# Side-chain swaps in a minibinder against asparaginase

The target, asparaginase: MGTKPVLVVHGGAWAIPDEFAERSILGVKNAVKSGFAVLEMGGSSMKAVEIAVRALEDDTVFDAGHGAVLNADGYVELDAIIMNGKTLAAGAVSCIRNISNLVIFACSVLEKTPYVMLTGMGANQFAEKLGIPQVPVEELVTDHAKAEWEQYRKYNICRKS

The starting binder, 63 residues long: MSSNFTVEDDDDDRYRIDIWEDGDRLRATVYRRDDDGDETPRTVRVLVLSSDNTFVVAFEEED

Here is the predicted structure of the unmutated complex.
Amino acid sequence: MGTKPVLVVHGGAWAIPDEFAERSILGVKNAVKSGFAVLEMGGSSMKAVEIAVRALEDDTVFDAGHGAVLNADGYVELDAIIMNGKTLAAGAVSCIRNISNLVIFACSVLEKTPYVMLTGMGANQFAEKLGIPQVPVEELVTDHAKAEWEQYRKYNICRKS
Amino acid sequence: MSSNFTVEDDDDDRYRIDIWEDGDRLRATVYRRDDDGDETPRTVRVLVLSSDNTFVVAFEEED
């Protein structure tokens, strides 16, 4: 007669390099456990999904927040979209810099604005108004990602003399 | 553009999750796949899709 909620977490469409595979599996399991704990305590599916996504964003093995890669200009740009399955309402943020927990921002767009999507520098200004924490790019980048970017820059754009 | 995924949860239940764009809107359906390969739909409550196609979906299952 009744129904119960189920939570599914998927860590990415493409294969993770073998050296990170175990960390990726553990990260996904941690994210699902964290989100499902909200449901077990009687919390909402929206909150459960938020908590699960935040776990992925905080785990440097994924590209959803911390641990993201740098673009050619030396910035991390991230995207997130959330959809309510009952109302089909959506909130999205795209090309966002200096925010590690994008899901909170996407939720705020959904709940607090008439817009479906906010993008770029204007979205960051709006995030500040909403009190969403912003961080320097150095906090989002691993030493490994920074080293890869510096090698890329050295070979592809280094003409300074 | 559309993507589908097959996942197993910790209880070995199998689900097919289809995510696609319908115009400017993001859509998703979830099906439970039983041991015979039959698929039955499940009601989606919330979907988040993030960079590199990471996603989290909450949906309803029968008790």

The site centers on two target strands, one running from T3 to H10 and the other through D79 to M83. Binder strand 6, around positions 54 to 61, pairs with the first through backbone hydrogen bonds, and binder strand 5, around 45 to 51, pairs with the second. Binder V46, V48 and V56 rest against a target helix carrying S45, V49 and V53.

All structures and binding outcomes here are computed, not measured. Each candidate is built from and compared with the reference, the best design so far, which is initially the starting binder. Swaps always name binder residues.

## T54D and V56Y

Does the T54D, V56Y candidate retain, exceed or fall short of the reference's binding?

Result: It is predicted to fall far short. In the reference, binder T54 touches target G11, and binder V56 nestles among target L7, V9, V49, A52 and V53. The candidate cannot be placed reliably, perhaps because tyrosine overfills that hydrophobic pocket, though the aspartate may contribute.

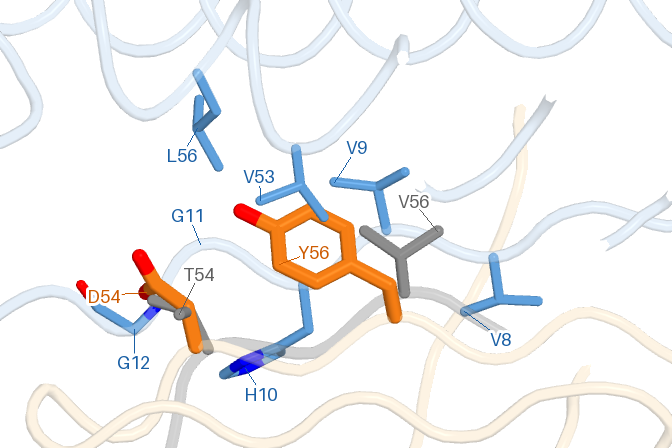
V56Y and T54D near target V9, G11 and V53, with old side chains gray, new ones orange and target residues blue. Throughout, dashed lines are the polar contacts of just the one model drawn; a bond that most other predictions lack is treated as absent in the text.

## V56Y and D63S

Is the V56Y, D63S candidate going to bind worse?

Result: Yes, far worse in the prediction. Binder D63 lies against target G2 and T3 in the reference, but no dependable complex emerges after the swaps. V56Y is common to both losses, making crowding at 56 the likelier cause.

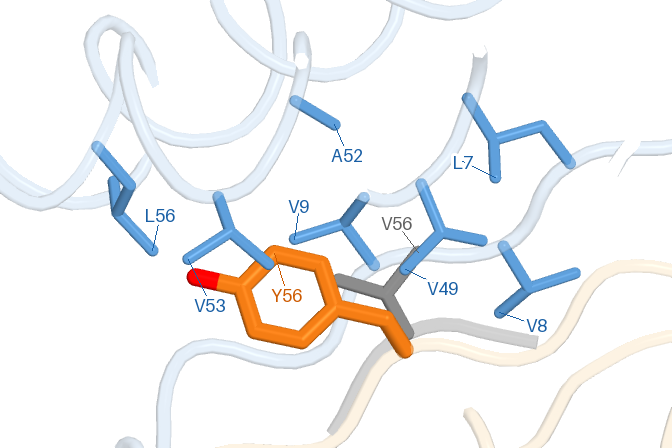
V56Y among target L7, V9, V49, A52 and V53.

## T54Q and V56Y

If T54Q and V56Y were adopted, would they be worth keeping?

Result: No, predicted binding declines steeply, and the binder's placement is again uncertain. Neutral glutamine at the position beside target G11 does not rescue the design, which again points to the tyrosine.

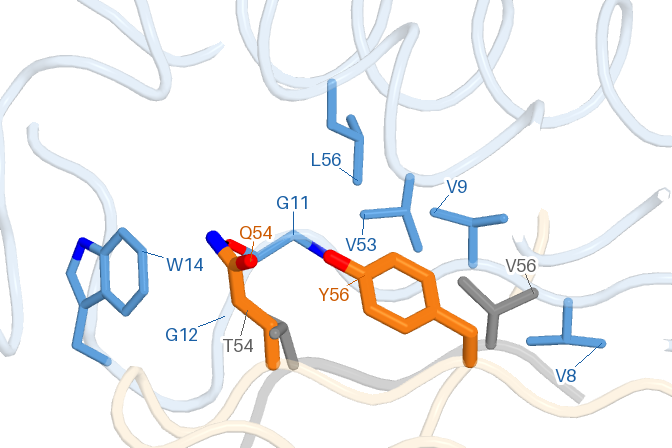
V56Y and T54Q with target V9, G11, G12 and V53.

## L47V and D63Y

Do L47V and D63Y weaken the interaction?

Result: No, the modelled interaction is essentially unaffected, and the reference stays. Binder positions 47 and 63 keep their backbone bonds to target M83 and G2, while the valine adds packing on M83 and the tyrosine reaches target K4. These positions may work mainly through their backbones.

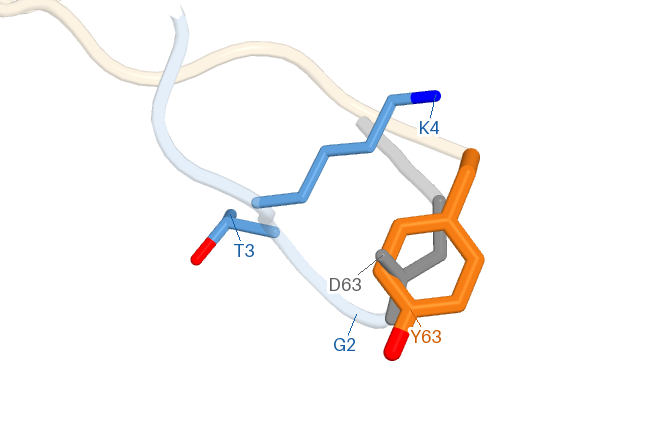
D63Y beside target G2, T3 and K4.

## F55D and E62P

With F55D and E62P, would the binder hold on more firmly?

Result: No, it is expected to hold far less firmly. Aspartate keeps the backbone bond to target H10 but loses the ring's packing there. The binder shifts, and its R45 leaves target S45. Position 62 only grazes the target either way, yet proline can disrupt a strand, so either swap could be responsible.

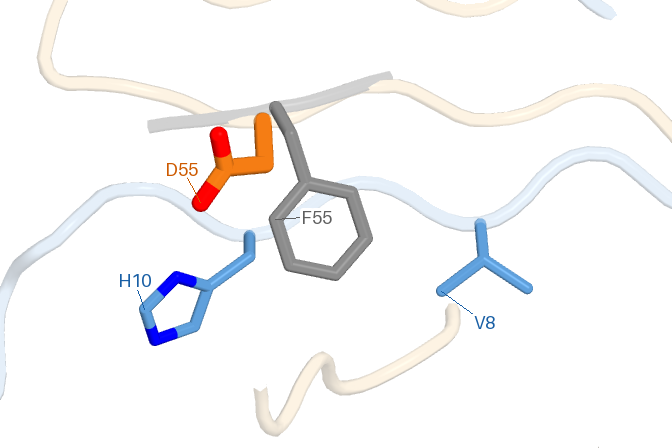
F55D beside target V8 and H10.

## D52W and E61R

Does the D52W, E61R candidate match, beat or trail the reference?

Result: It roughly matches it in predicted binding and is not adopted. Tryptophan removes a like-charge pairing with target D63 but finds no stable contact, and the backbone bond to target A13 goes. Arginine still touches target V6 but loses target K4, whose positive charge suits glutamate better. A new backbone bond from binder N53 to target G12 may help offset these losses.

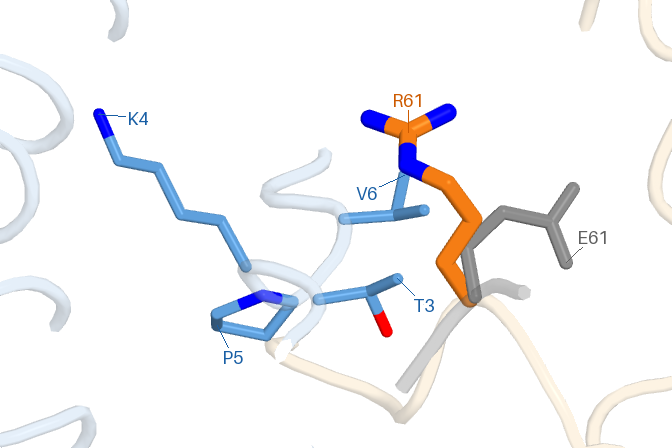
E61R alongside target T3, K4, P5 and V6.

## R45L and V48A

Is the R45L, V48A candidate going to bind worse?

Result: No, it is predicted to bind about equally, so the reference stands. Leucine gives up the hydrogen bond to target S45 but adds packing against target P5 and K86. Alanine keeps target I82 while losing V49, V53 and V103. The gains and losses may cancel.

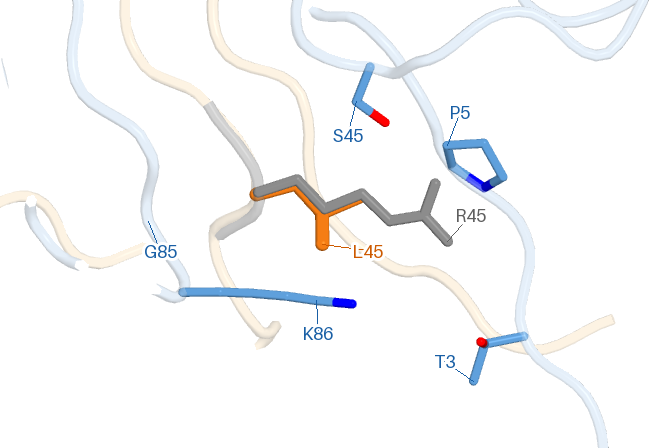
R45L with target P5, S45, G85 and K86.

## D24F and V56A

Would D24F and V56A be worth keeping for binding?

Result: Yes, predicted binding improves, and this candidate becomes the reference. Binder D24 has no steady partner, whereas phenylalanine brushes a hydrophobic patch of target I81, A90, V116 and M117. Nearby, binder L26 gains target I82 and M83, and binder R27 gains target L88. Alanine at 56 keeps only target V49. The benefit could come from the better-packed loop region, a roomier fit at 56, or both.

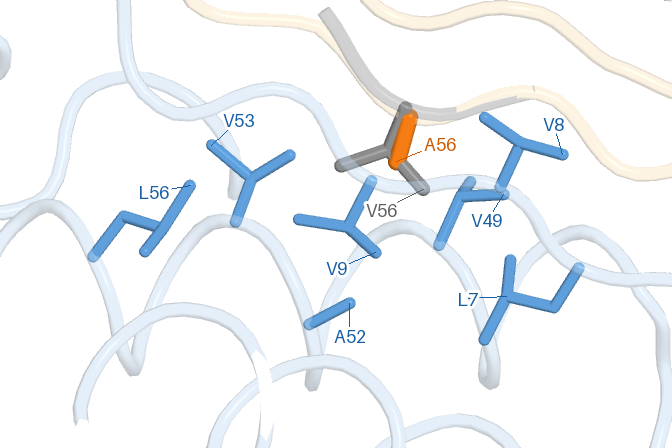
V56A among target L7, V9, V49, A52 and V53.

## L49W and D52Q

Do L49W and D52Q weaken the interaction?

Result: Yes, the computed interaction weakens. Tryptophan keeps the backbone bond to target I81 but adds no packing for its bulk. Glutamine removes the like charge near target D63, yet only skims the surrounding residues. The contacts do not clearly explain the decline.

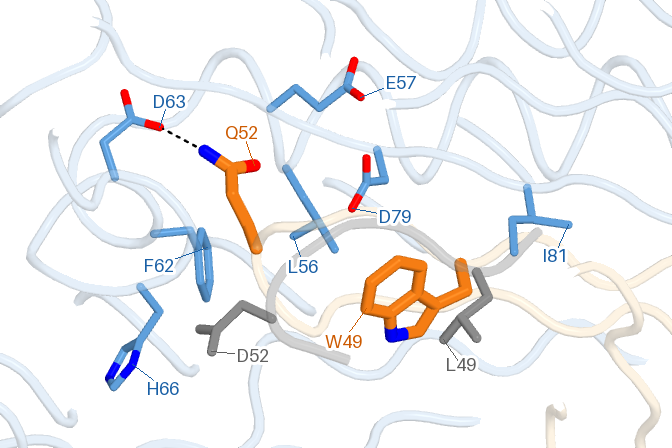
D52Q and L49W with target E57, D63, H66 and I81.

## F24D and L49F

Would F24D and L49F give the binder a firmer hold?

Result: No, the predicted hold is less firm. Position 49 again keeps just its backbone bond to target I81. With aspartate back at 24, the contacts recently gained by binder L26 and R27 vanish although A56 remains. This suggests that F24 supports that packing, though L49F may share the blame.

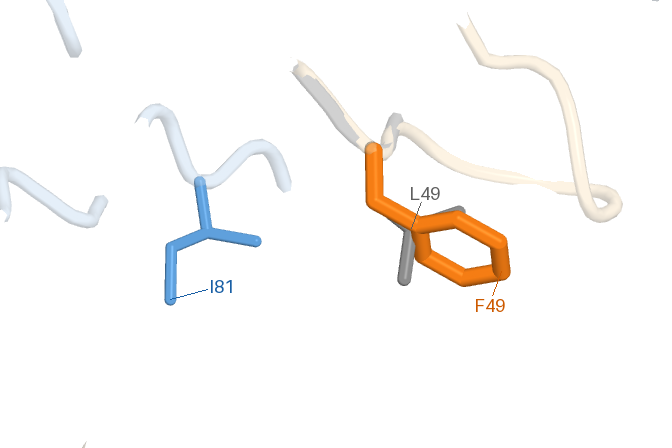
L49F beside target I81.

## L49M and V57H

Does the L49M, V57H candidate retain, exceed or fall short of the reference's binding?

Result: It falls far short in the prediction, with no trustworthy bound arrangement. In the reference, binder L49 and V57 make backbone bonds to target I81 and V8, respectively. Valine favors strand geometry, so a larger, more polar histidine might unsettle the pairing, but the swaps cannot be separated.

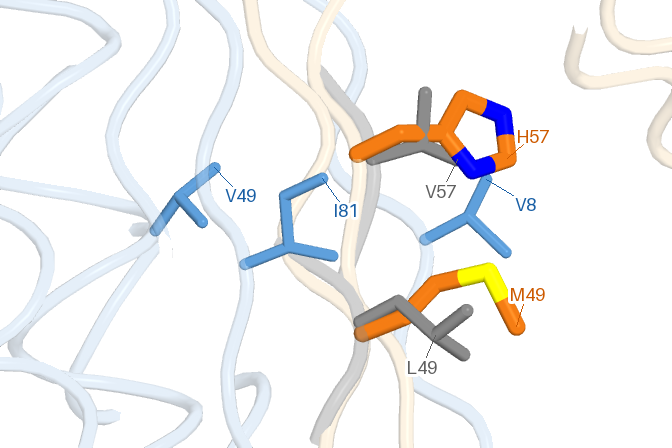
V57H and L49M with target V8, V49 and I81.

## R25A and A28V

Is the R25A, A28V candidate going to bind worse?

Result: Yes, it is expected to bind far worse. Binder R25 and A28 only graze target I81 and M83, and their replacements make no lasting contact. Binder L26 also loses target I81, I82 and M83, while binder N4 and T6 form backbone bonds to target G11 and V9. The pair may therefore matter indirectly, through how the binder folds or sits.

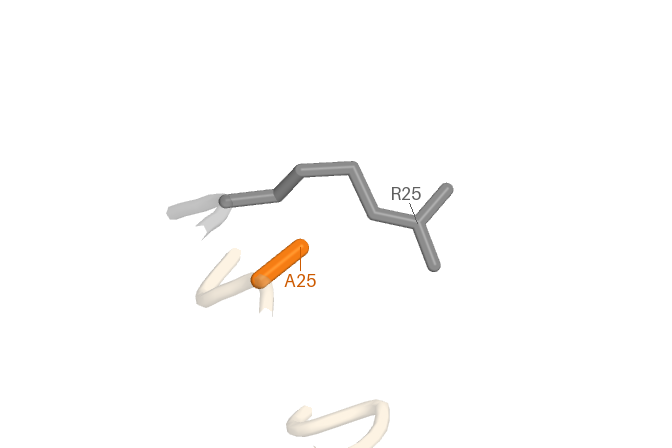
R25A with the old binder laid onto the new pose, and no target residue near enough to draw.

## F24A and A56R

If F24A and A56R were adopted, would they be worth keeping?

Result: No, predicted binding drops sharply, and no reliable complex forms. The swaps remove the ring near target I81 and put a long, charged side chain where alanine meets target V49. Arginine probably fits that hydrophobic pocket poorly, echoing tyrosine, though losing F24 may add to the cost.

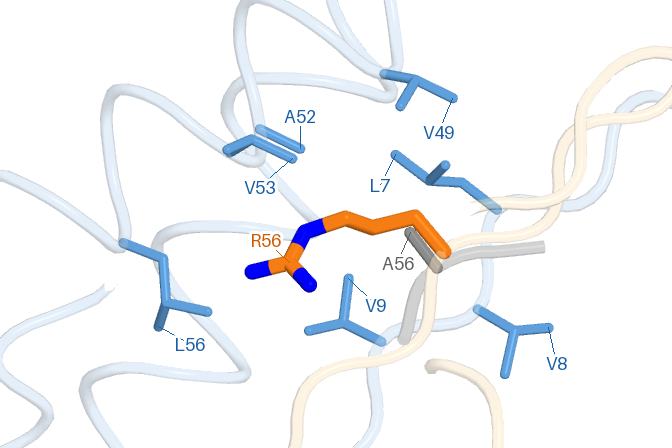
A56R among target L7, V9, V49 and V53.

## F55Y and V57F

Do F55Y and V57F weaken the interaction?

Result: Yes, the modelled interaction weakens greatly. Both backbone bonds survive, tyrosine still lies against target H10, and phenylalanine adds packing on target V8. However, binder F5 loses target H10, and binder V7 and I17 lose target V8. The larger side chains seem to displace their own neighbors from the target.

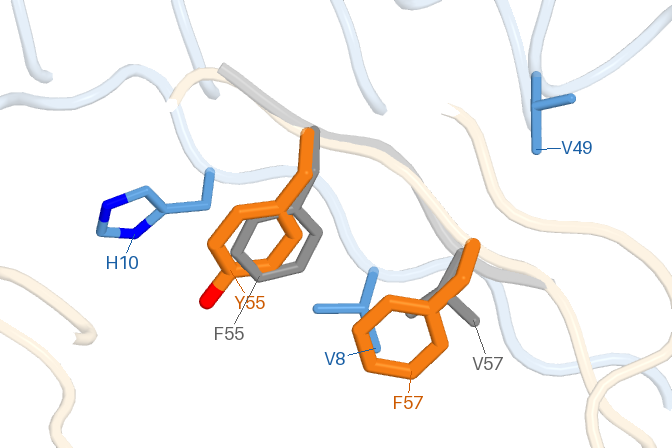
F55Y and V57F with target V8, H10 and V49.

## V46A and A58V

With V46A and A58V, would the binder hold on more firmly?

Result: Yes, more firmly in the prediction, and both swaps join the reference. Alanine at 46 loses target I82 but keeps S45, M46 and V49. At 58, faint contact becomes real packing against target L7, L39, S45 and V49. Both positions face target S45 and V49, so moving bulk from one to the other plausibly fills a shared space better.

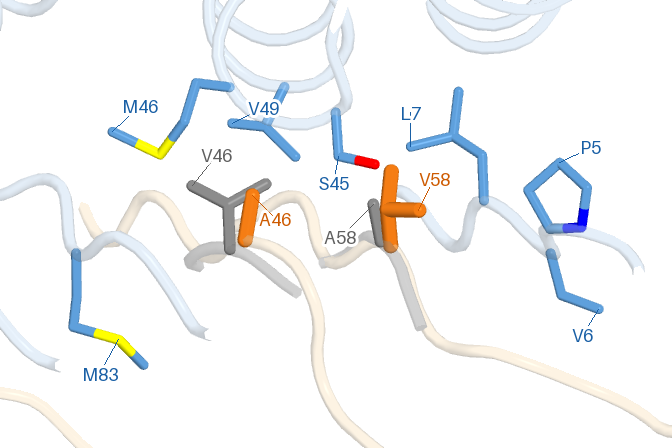
V46A and A58V with target L7, S45, M46 and V49.

## R45D and F55W

Does the R45D, F55W candidate match, beat or trail the reference?

Result: It trails in predicted binding. Aspartate keeps the backbone bond to target G85 but trades packing on target P5 and S45 for K86. Tryptophan covers target V8 as well as H10, while binder F5 and V7 lose their contacts there. Crowding may again be involved, though neither swap is isolated.

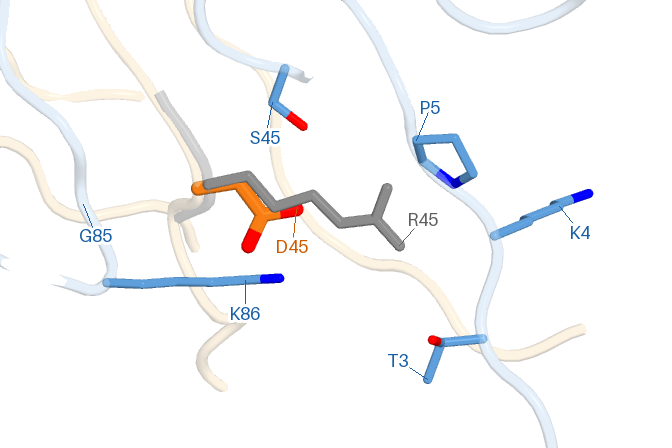
R45D with target P5, S45, G85 and K86.

## A46V and V48Y

Is the A46V, V48Y candidate going to bind worse?

Result: Yes, worse as computed. Valine regains target I82, and tyrosine adds target A80 to the old contacts at 48. Yet binder L26 loses target I82, binder R27 loses target L88, and binder S50 loses its hydrogen bond to target D79. With binder V58 present, the extra bulk may overfill the interface.

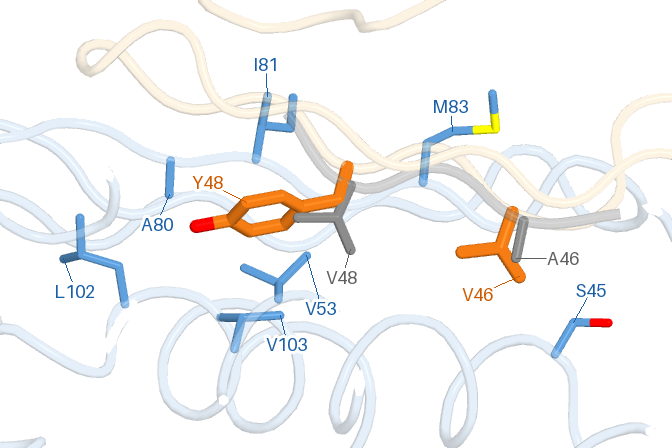
V48Y and A46V with target S45, V53, A80 and V103.

## What does this target want from a binder?

The best design carries D24F, V46A, V56A and A58V: MSSNFTVEDDDDDRYRIDIWEDGFRLRATVYRRDDDGDETPRTVRALVLSSDNTFAVVFEEED

It is predicted to bind far better than the starting binder, and its interface is modelled with confidence.

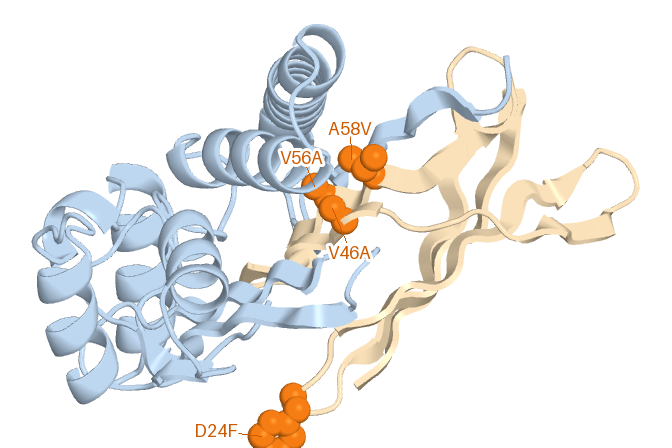
The final complex, with the target pale blue, the binder pale orange and side chains that differ from the start as orange spheres.

The predictions favor two binder strands paired with the target's backbone: positions 45, 47, 49 and 51 with target G85, M83, I81 and D79, and positions 55, 57, 59 and 61 with target H10, V8, V6 and K4. Toward the target helix, they favor compact hydrophobic side chains, namely binder A46, V48, A56 and V58. They also favor binder F55 and V57, which appear to leave room for binder F5, V7 and I17 over target H10 and V8. Near target I81 to M83, hydrophobic binder F24 and L26 are preferred, with R25, A28 and L49 left in place.

Binder positions 47 and 63 look tolerant. The clearest thing to avoid is a bulky or charged residue at 56. Larger rings at 48, 49, 55 or 57, aspartate at 55 and proline at 62 also accompany weaker predicted binding, although paired swaps leave each one's share uncertain. Overall, the predictions favor filling spare room without pushing neighboring binder residues off the target.